Mutations at the interface of an antibody Fv and a Photobacterium DUF3010 protein

The starting design was an antibody Fv modelled against a DUF3010 family protein from Photobacterium, with its CDR-H3 loop lying along a target strand.

Target: MKIFAVELKGNEAFLCLLSLNQGMFSIPDCRSQKLVLNNAFDNEQMRHFQKTFQKLVEDYQVEKVVIKTRETRGKQAGSAESFKMETAIQLIQDLDVAFISNADIKQKLKHNPLSIDFRGTGLRQFQENAFVAGYAFLSK

Starting design: VH: EVQLVESGGGLVQPGGSLRLSCAASGFTFSDYTMVWVRQAPGKGLEWVAFIIAVSDDTYYADTMKGRFTISRDNSKNTLYLQMNSLRAEDTAVYYCTRLIEFIQLLDVWGQGTLVTVSS VL: DIQMTQSPSSLSASVGDRVTITCSASSSVDDIYWYQQKPGKSPKPWIYRTSNLESGVPSRFSGSGSGTDFTLTISSLQPEDFATYYCQHVDGNSITFGQGTKVEIK

A model of the two together, with the target as the first chain:
């Protein structure tokens, strides 16, 4: 199964392409490490964000998008832009979108420890949370 | 310094058994998928087996069909290959190698140990 | 069950020649890996994820391709490039090597 793991933070979507095939994980090469939503009050920029994300999903033959959840209320709540980006992704026609919480990630990692040198992945530092979420989602 | 050192090769008769070892040092052994690859004299590389770091699940090339068993002892930083019902076509240099699973790279190789199956 | 077929099986070329080795997969793959092996030595990782040179690999080497067709190119062959080159792919729970391409210097 090939997935796009996503962390939505501020006005940025951090991306990690991740595959699990018959017990073997891999991180396929991906041309985009993040997407930026510059102005969420501009309808054309919202459409551009959605179209760009959809194009990545198509070009890399992504089967499922996995979004790391965030708080909706309080001082630690996600930004308005993060929920707009999430909605734009959810509304892409025929796209399978799933969610994973910090609690779910912690439980999965307890049963499936991830003790690799992150620098050996070739990912950028800002992709780490997306990567860990995707790993946890794909783990048994 | 990351090192893999194979041992246990030698001359064995057809139908016999042999156990290969690979001693690992310079890295956290339990974090890595480990692999056996062999090379018959004058021939190419052939994957034998691997054991997954996270699950300890084992996988084998079809040509090894129930004759070979890969295992590991993380407390000794050692990978093993138990070879049974040996045949002449199993004559090869056997390499221990480390897979960086997420990028699918065999990054560190041992020097190999020679197994000769001959009557 | 992805098979990797290399071409040619062997070649002989002069110092300074451009050399191209191909690796064809039986079905589409995301990326392939190249290894260099000199006589009596273990294989060395050479190119990873199709086009990325390992540390210490000379810039005269390059990798390219997508889908089923991949290449390793040496822009100007040097005497130290005499070796056998293997392509490799991981397909789920198996590892597959090409049969190798032996490069000889005239």
């Amino acid at each position: 199964m090939k997935i796009f793991a996503v962390e939505l933070k501020g006005n940025e979507a951090f991306l990690c392409l991740l595959s699990l095939n018959q017990g073997m994980f891999s991180i396929p090469d991906c041309r985009s490490q993040k997407l930026v939503l510059n102005n969420a009050f501009d309808n054309e920029q919202m459409r551009h964000f959605q179209k760009t994300f959809q194009k990545l999903v198509e070009d890399y033959q992504v089967e499922k998008v996995v979004i790391k959840t965030r708080e909706t209320r309080g001082k630690q709540a996600g930004s308005a832009e993060s929920f707009k980006m999430e909605t734009a992704i959810q509304l892409i026609q025929d796209l399978d979108v799933a969610f994973i919480s910090n609690a779910d990630i912690k439980q999965k990692l307890k049963h499936n420890p991830l003790s690799i040198d992150f620098r050996g992945t070739g990912l950028r530092q800002f992709q780490e949370n997306a990567f860990v979420a995707g790993y946890a989602f794909l783990s048994k | 310094e990351v090192q893999l050192v194979e041992s246990g090769g030698g001359l064995v008769q057809p139908g016999g058994s042999l156990r290969l070892s690979c001693a690992a040092s310079g890295f956290t052994f339990s974090d890595y998928t480990m692999v056996w690859v062999r090379q018959a004299p004058g021939k190419g590389l052939e994957w034998v087996a691997f054991i997954i770091a996270v699950s300890d699940d084992t996988y084998y090339a079809d040509t090894m069909k129930g004759r070979f068993t890969i295992s590991r002892d993380n407390s000794k930083n050692t990978l093993y290959l138990q070879m049974n019902s040996l045949r002449a076509e199993d004559t090869a240099v056997y390499y221990c190698t480390r897979l960086i699973e997420f990028i699918q790279l065999l990054d560190v190789w041992g020097q190999g140990t020679l197994v000769t199956v001959s009557s | 069950d992805i098979q990797m077929t290399q071409s040619p099986s062997s070649l002989s070329a002069s110092v300074g020649d451009r050399v191209t080795i191909t690796c064809s997969a039986s079905s589409s793959v995301d990326d392939i890996y190249w290894y260099q092996q000199k006589p009596g030595k273990s294989p060395k990782p050479w190119i990873y994820r199709t086009s990325n040179l390992e540390s210490g690999v000379p810039s005269r080497f390059s990798g390219s391709g997508s889908g089923t067709d991949f290449t390793l190119t040496i822009s100007s062959l040097q005497p130290e490039d005499f070796a056998t080159y293997y392509c490799q792919h991981v397909d789920g729970n198996s590892i597959t090597f090409g049969q190798g391409t032996k490069v000889e210097i005239k």

Binder residues are marked HC (heavy chain) or LC (light chain) and numbered sequentially along each chain; unmarked residues are the target's. HC E101 and HC F102 hydrogen-bonded to the backbone at F25 and I27, and the phenylalanine ring lay in a hydrophobic patch. HC F50, HC I52, HC L99 and LC V90 surrounded M24. All structures and outcomes were computed, not measured. Each round mutated the working design, the best so far, and was compared with it.

Round 1 made HC D31->V / HC E101->Q. The aspartate had hydrogen-bonded to S115, and the glutamate had touched M24 and F25. Following these mutations, the complex showed essentially unchanged predicted binding. The valine rested on P113 and S115, while the glutamine hydrogen-bonded to S115 instead of the F25 backbone. Neither negative charge appeared essential.

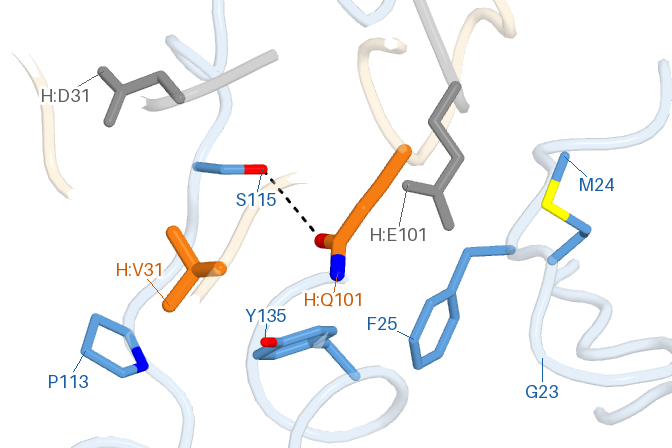
HC E101->Q / HC D31->V near M24, F25, P113 and S115, with old side chains gray, new ones orange and target residues blue. Dashes in these pictures mark polar contacts in a single prediction; a bond that most other predictions lack is treated as absent in the text.

Round 2 introduced HC E101->Y / HC I103->T / LC D30->E / LC G92->R. The HC residues had contacted M24, F25 and T121; the aspartate had formed a salt bridge with K2, and the glycine had grazed N21, Q22 and M24. Judged against the working design, the variant's modelled hold was far looser. It could not be placed reliably, leaving the cause unresolved.

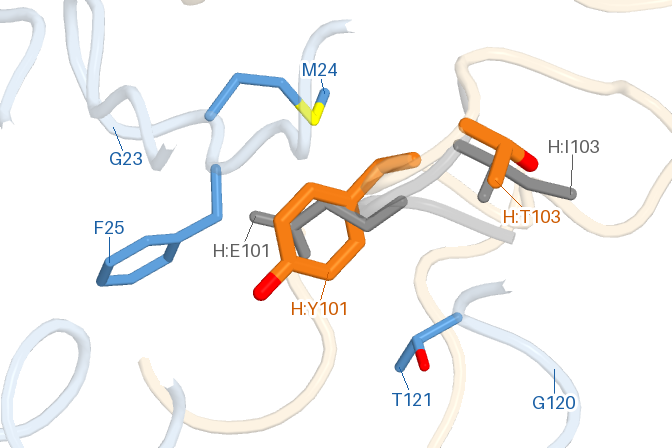
HC E101->Y / HC I103->T laid onto the earlier pose, near M24, F25 and T121.

Round 3 tested HC F50->M / HC F102->T, replacing the ring against M24 and the ring among L18, F25, I27, L114, I116, F131 and Y135. The variant was predicted to bind much less strongly. No dependable pose emerged; a small, polar threonine would plausibly leave the hydrophobic patch unfilled.

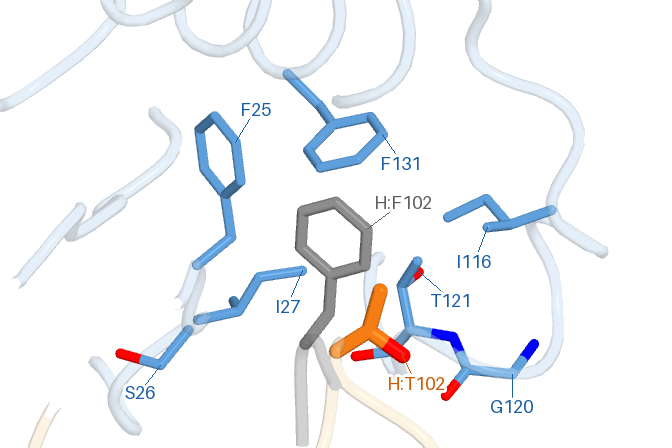
HC F102->T laid onto the earlier pose, near F25, I27, I116 and F131.

Round 4 made LC D91->Q / LC G92->W in CDR-L3, where the aspartate had no stable contact and the glycine lay near Q22. With the working design as the baseline, the pair lowered predicted affinity. The pose was uncertain, and the sparse original contacts offered no explanation.

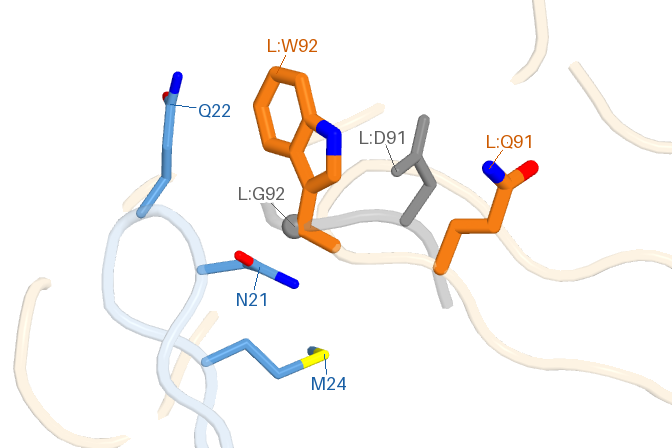
LC G92->W / LC D91->Q beside N21, Q22 and M24.

Round 5 introduced HC I103->S / HC Q104->S at residues that had rested on T121 and S26. When binding was modelled, the variant bound far less strongly than the working design. Its placement was unreliable, but two short serines may have removed support for CDR-H3.

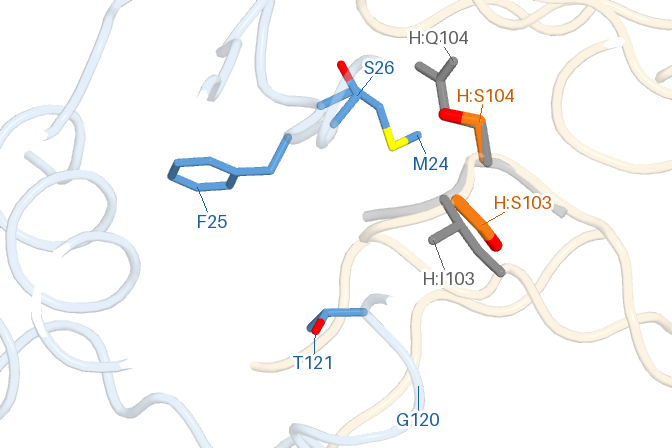
HC Q104->S / HC I103->S laid onto the earlier pose, near S26 and T121.

Round 6 combined HC D31->T / LC G92->Y, changing the residues next to S115 and Q22. The variant's predicted affinity stayed about level. The threonine met P113, the tyrosine lay against N21 and Q22, and HC Y32 gained a hydrogen bond to the S115 backbone. Lost contacts with K2, M24 and S26 may have offset these additions. Bulk alone therefore seemed not to exclude a residue at LC 92.

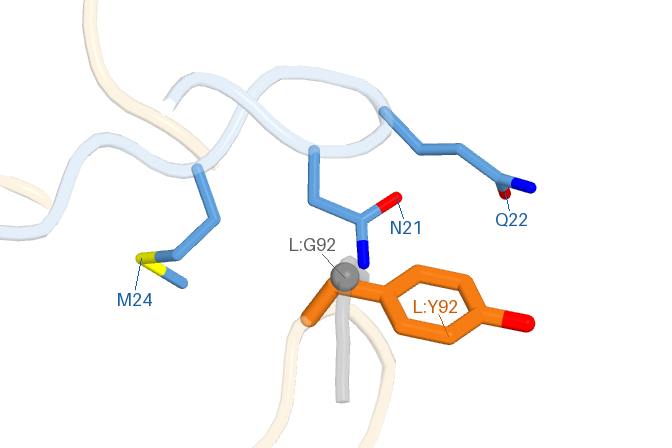
LC G92->Y beside N21, Q22 and M24.

Round 7 made HC Y59->S / HC Q104->S; the tyrosine had brushed Q22 and G23, and the glutamine had contacted S26. The resulting complex showed severely impaired predicted binding and no settled pose. The glutamine mutation, shared with round 5, was a reasonable suspect, although it was never tested alone.

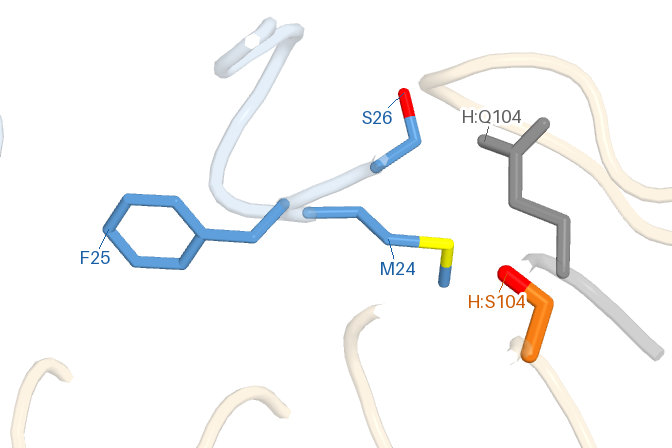
HC Q104->S near M24, F25 and S26.

Round 8 introduced HC I52->Y / HC I100->T / HC F102->R / HC Q104->Y. These residues had respectively touched M24, skimmed G120, filled the hydrophobic patch and met S26. Against the working design, the variant's computed hold was much looser. No trustworthy pose was found, though burying a charged arginine in that patch would probably be costly.

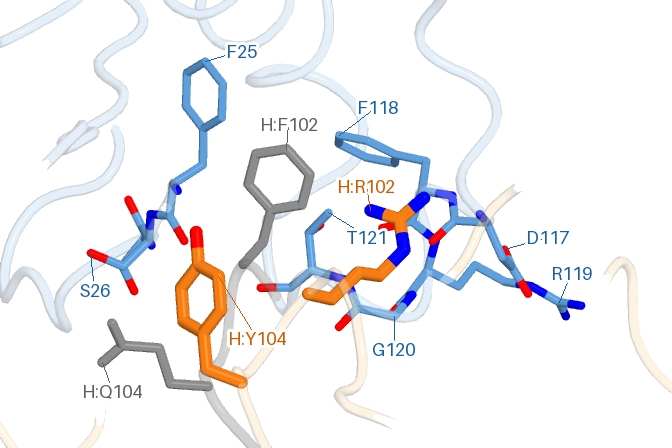
HC F102->R / HC Q104->Y laid onto the earlier pose, near F25, S26, I27 and T121.

Round 9 tested HC F50->V / HC V54->W / LC D91->Y / LC G92->S. The HC residues had lain against M24 and N112, while the LC pair had little contact. The variant was expected to bind far less strongly. Its position was undetermined; as in round 3, loss of the ring beside M24 may have contributed.

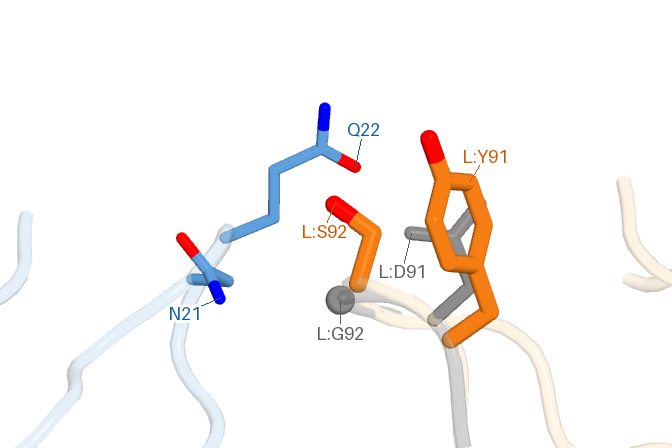
LC G92->S / LC D91->Y beside N21 and Q22.

Round 10 made HC D31->R / LC D31->F. The first aspartate had hydrogen-bonded to S115, and the second had only just reached D29. Relative to the baseline, these mutations greatly raised predicted affinity, and the variant became the working design. The arginine lay against S115 and bonded to it through its own backbone. The phenylalanine packed against D29, and LC D30 exchanged its K2 salt bridge for a hydrogen bond to the D29 backbone. HC Y32 and HC I100 also engaged S115 and I116, but each had done so earlier without a net gain. Removing a negative charge beside D29 plausibly helped, though neither mutation was isolated.

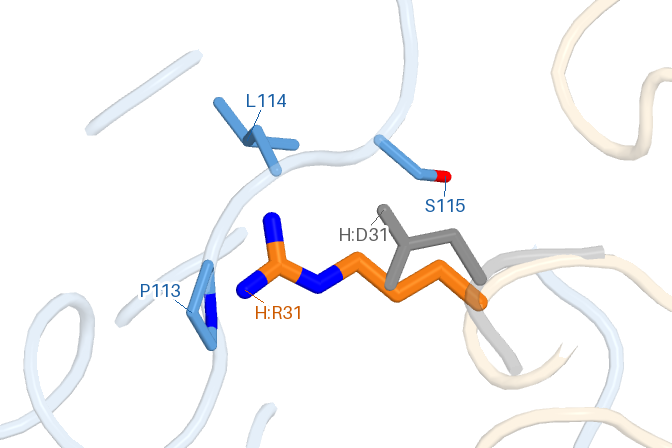
HC D31->R near P113, L114 and S115, with the old binder laid onto the new pose.

Round 11 introduced HC L99->D / LC F31->L at residues resting on M24 and D29. In the prediction, this variant bound much less strongly than the working design. The new leucine still reached D29, but the aspartate scarcely met M24, and HC E101 lost its bond to the F25 backbone. A charge beside the nonpolar methionine was a likely liability, and the lost ring may also have mattered.

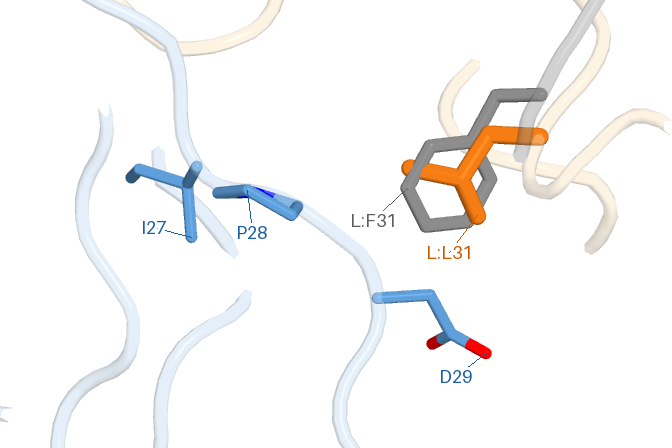
LC F31->L beside I27, P28 and D29.

Round 12 combined HC T33->L / HC I52->S / HC E101->D / HC F102->L. The threonine had grazed M24, the isoleucine had covered G23 and M24, the glutamate had bonded to the F25 backbone, and the phenylalanine had occupied the hydrophobic patch. Predicted affinity rose above that of the working design, and all four mutations were carried forward. HC L33 took over packing against M24 from position HC 52, and HC D101 retained the backbone bond. HC L102 covered a smaller area (F25, I27, I116 and F131), suggesting that the patch needed a sizeable nonpolar group but not necessarily a ring. HC D57 reached Q22, and LC R49 bonded to the T121 backbone. The individual contributions could not be separated.

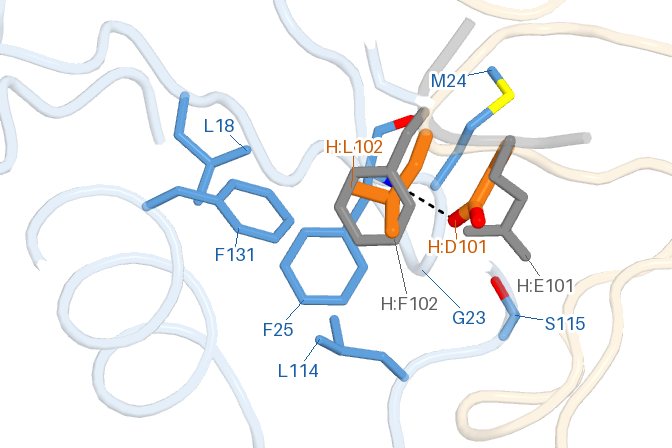
HC F102->L / HC E101->D near L18, M24, F25 and F131.

Round 13 made HC F50->W / LC E54->A; the phenylalanine had contacted M24, whereas the glutamate had no persistent partner. Following these mutations, the complex showed improved predicted binding, and both were retained. The tryptophan lay against M24, HC L33 extended to G23, and LC V90 lost touch with M24. Since the alanine made no stable contact, better coverage of the methionine by the larger ring was the likelier explanation, although unproven.

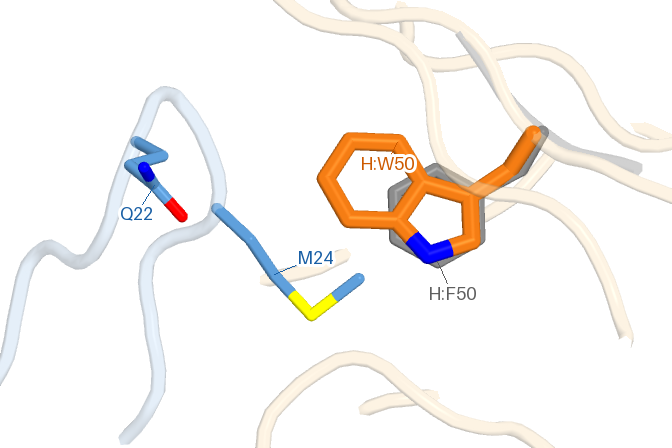
HC F50->W beside Q22 and M24.

Round 14 tested HC W50->F / HC L99->S, where the tryptophan had packed against M24 and the leucine now touched it only lightly. Judged against the working design, the modelled hold was far looser. The phenylalanine still met M24, but the serine made no lasting contact, and interactions with G23, Q22 and K140 disappeared. Together with round 11, this suggested that HC L99 might support the site more than its slight contact implied.

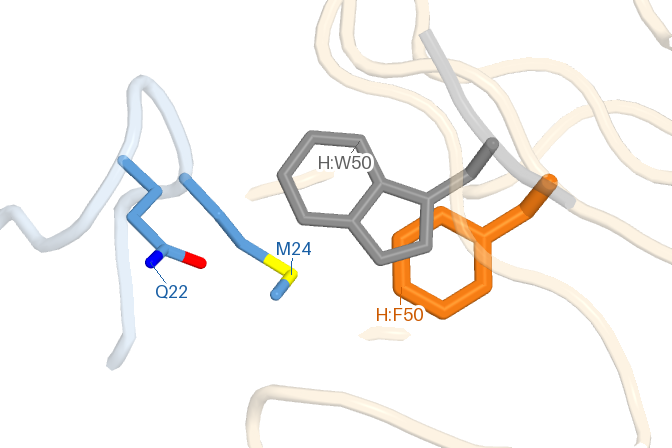
HC W50->F beside Q22 and M24.

Round 15 introduced HC Y32->S / HC D57->Y. The tyrosine had hydrogen-bonded to the S115 backbone, and the aspartate had rested on Q22. The variant was predicted to bind about as strongly and was not adopted. The serine lost the S115 contact while the new tyrosine covered Q22 and G23, so the effects may have cancelled or both been small.

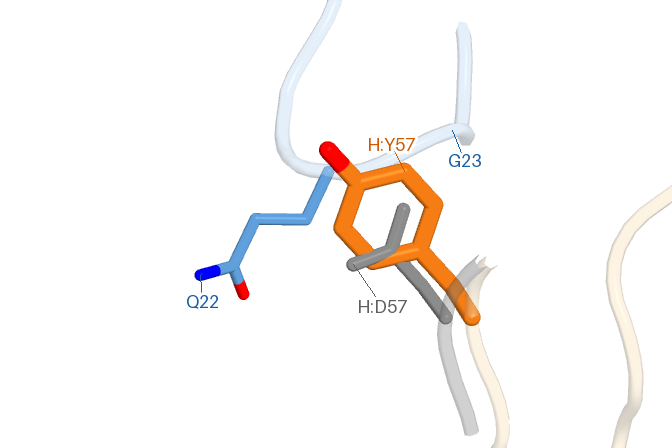
HC D57->Y beside Q22 and G23.

The best design overall came from round 13 and was predicted to bind far better than the start, with a confidently modelled interface. It carried HC D31->R / HC T33->L / HC F50->W / HC I52->S / HC E101->D / HC F102->L / LC D31->F / LC E54->A.

Final design: VH: EVQLVESGGGLVQPGGSLRLSCAASGFTFSRYLMVWVRQAPGKGLEWVAWISAVSDDTYYADTMKGRFTISRDNSKNTLYLQMNSLRAEDTAVYYCTRLIDLIQLLDVWGQGTLVTVSS VL: DIQMTQSPSSLSASVGDRVTITCSASSSVDFIYWYQQKPGKSPKPWIYRTSNLASGVPSRFSGSGSGTDFTLTISSLQPEDFATYYCQHVDGNSITFGQGTKVEIK

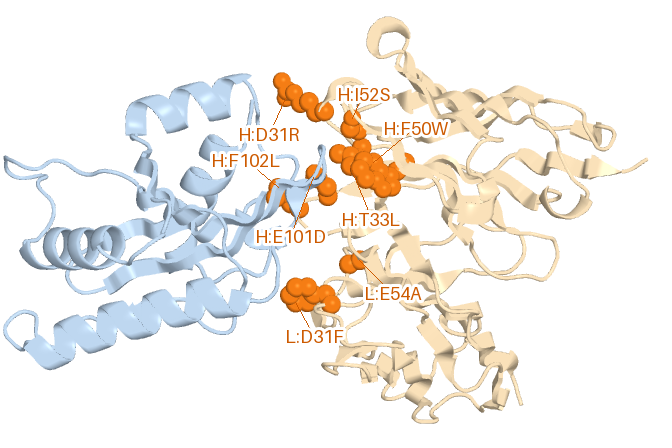
The final complex, with the target pale blue, the binder pale orange and side chains that differ from the start shown as orange spheres.

The predictions favored a binder that enclosed M24 with nonpolar side chains: an aromatic at HC 50, preferably tryptophan, and leucines at HC 33 and HC 99. They favored phenylalanine or leucine at HC 102 against F25, I27, I116 and F131, with hydrogen bonds to the target backbone from an acidic residue at HC 101 and from LC R49. At the edges, the preferred pairing was an aromatic at LC 31 beside D29 and arginine at HC 31 near P113 and S115. Although mutations were always tested in combination, the results argued against polar or charged residues at HC 99 and HC 102, loss of the ring at HC 50, and replacement of HC I103 or HC Q104 with small polar residues.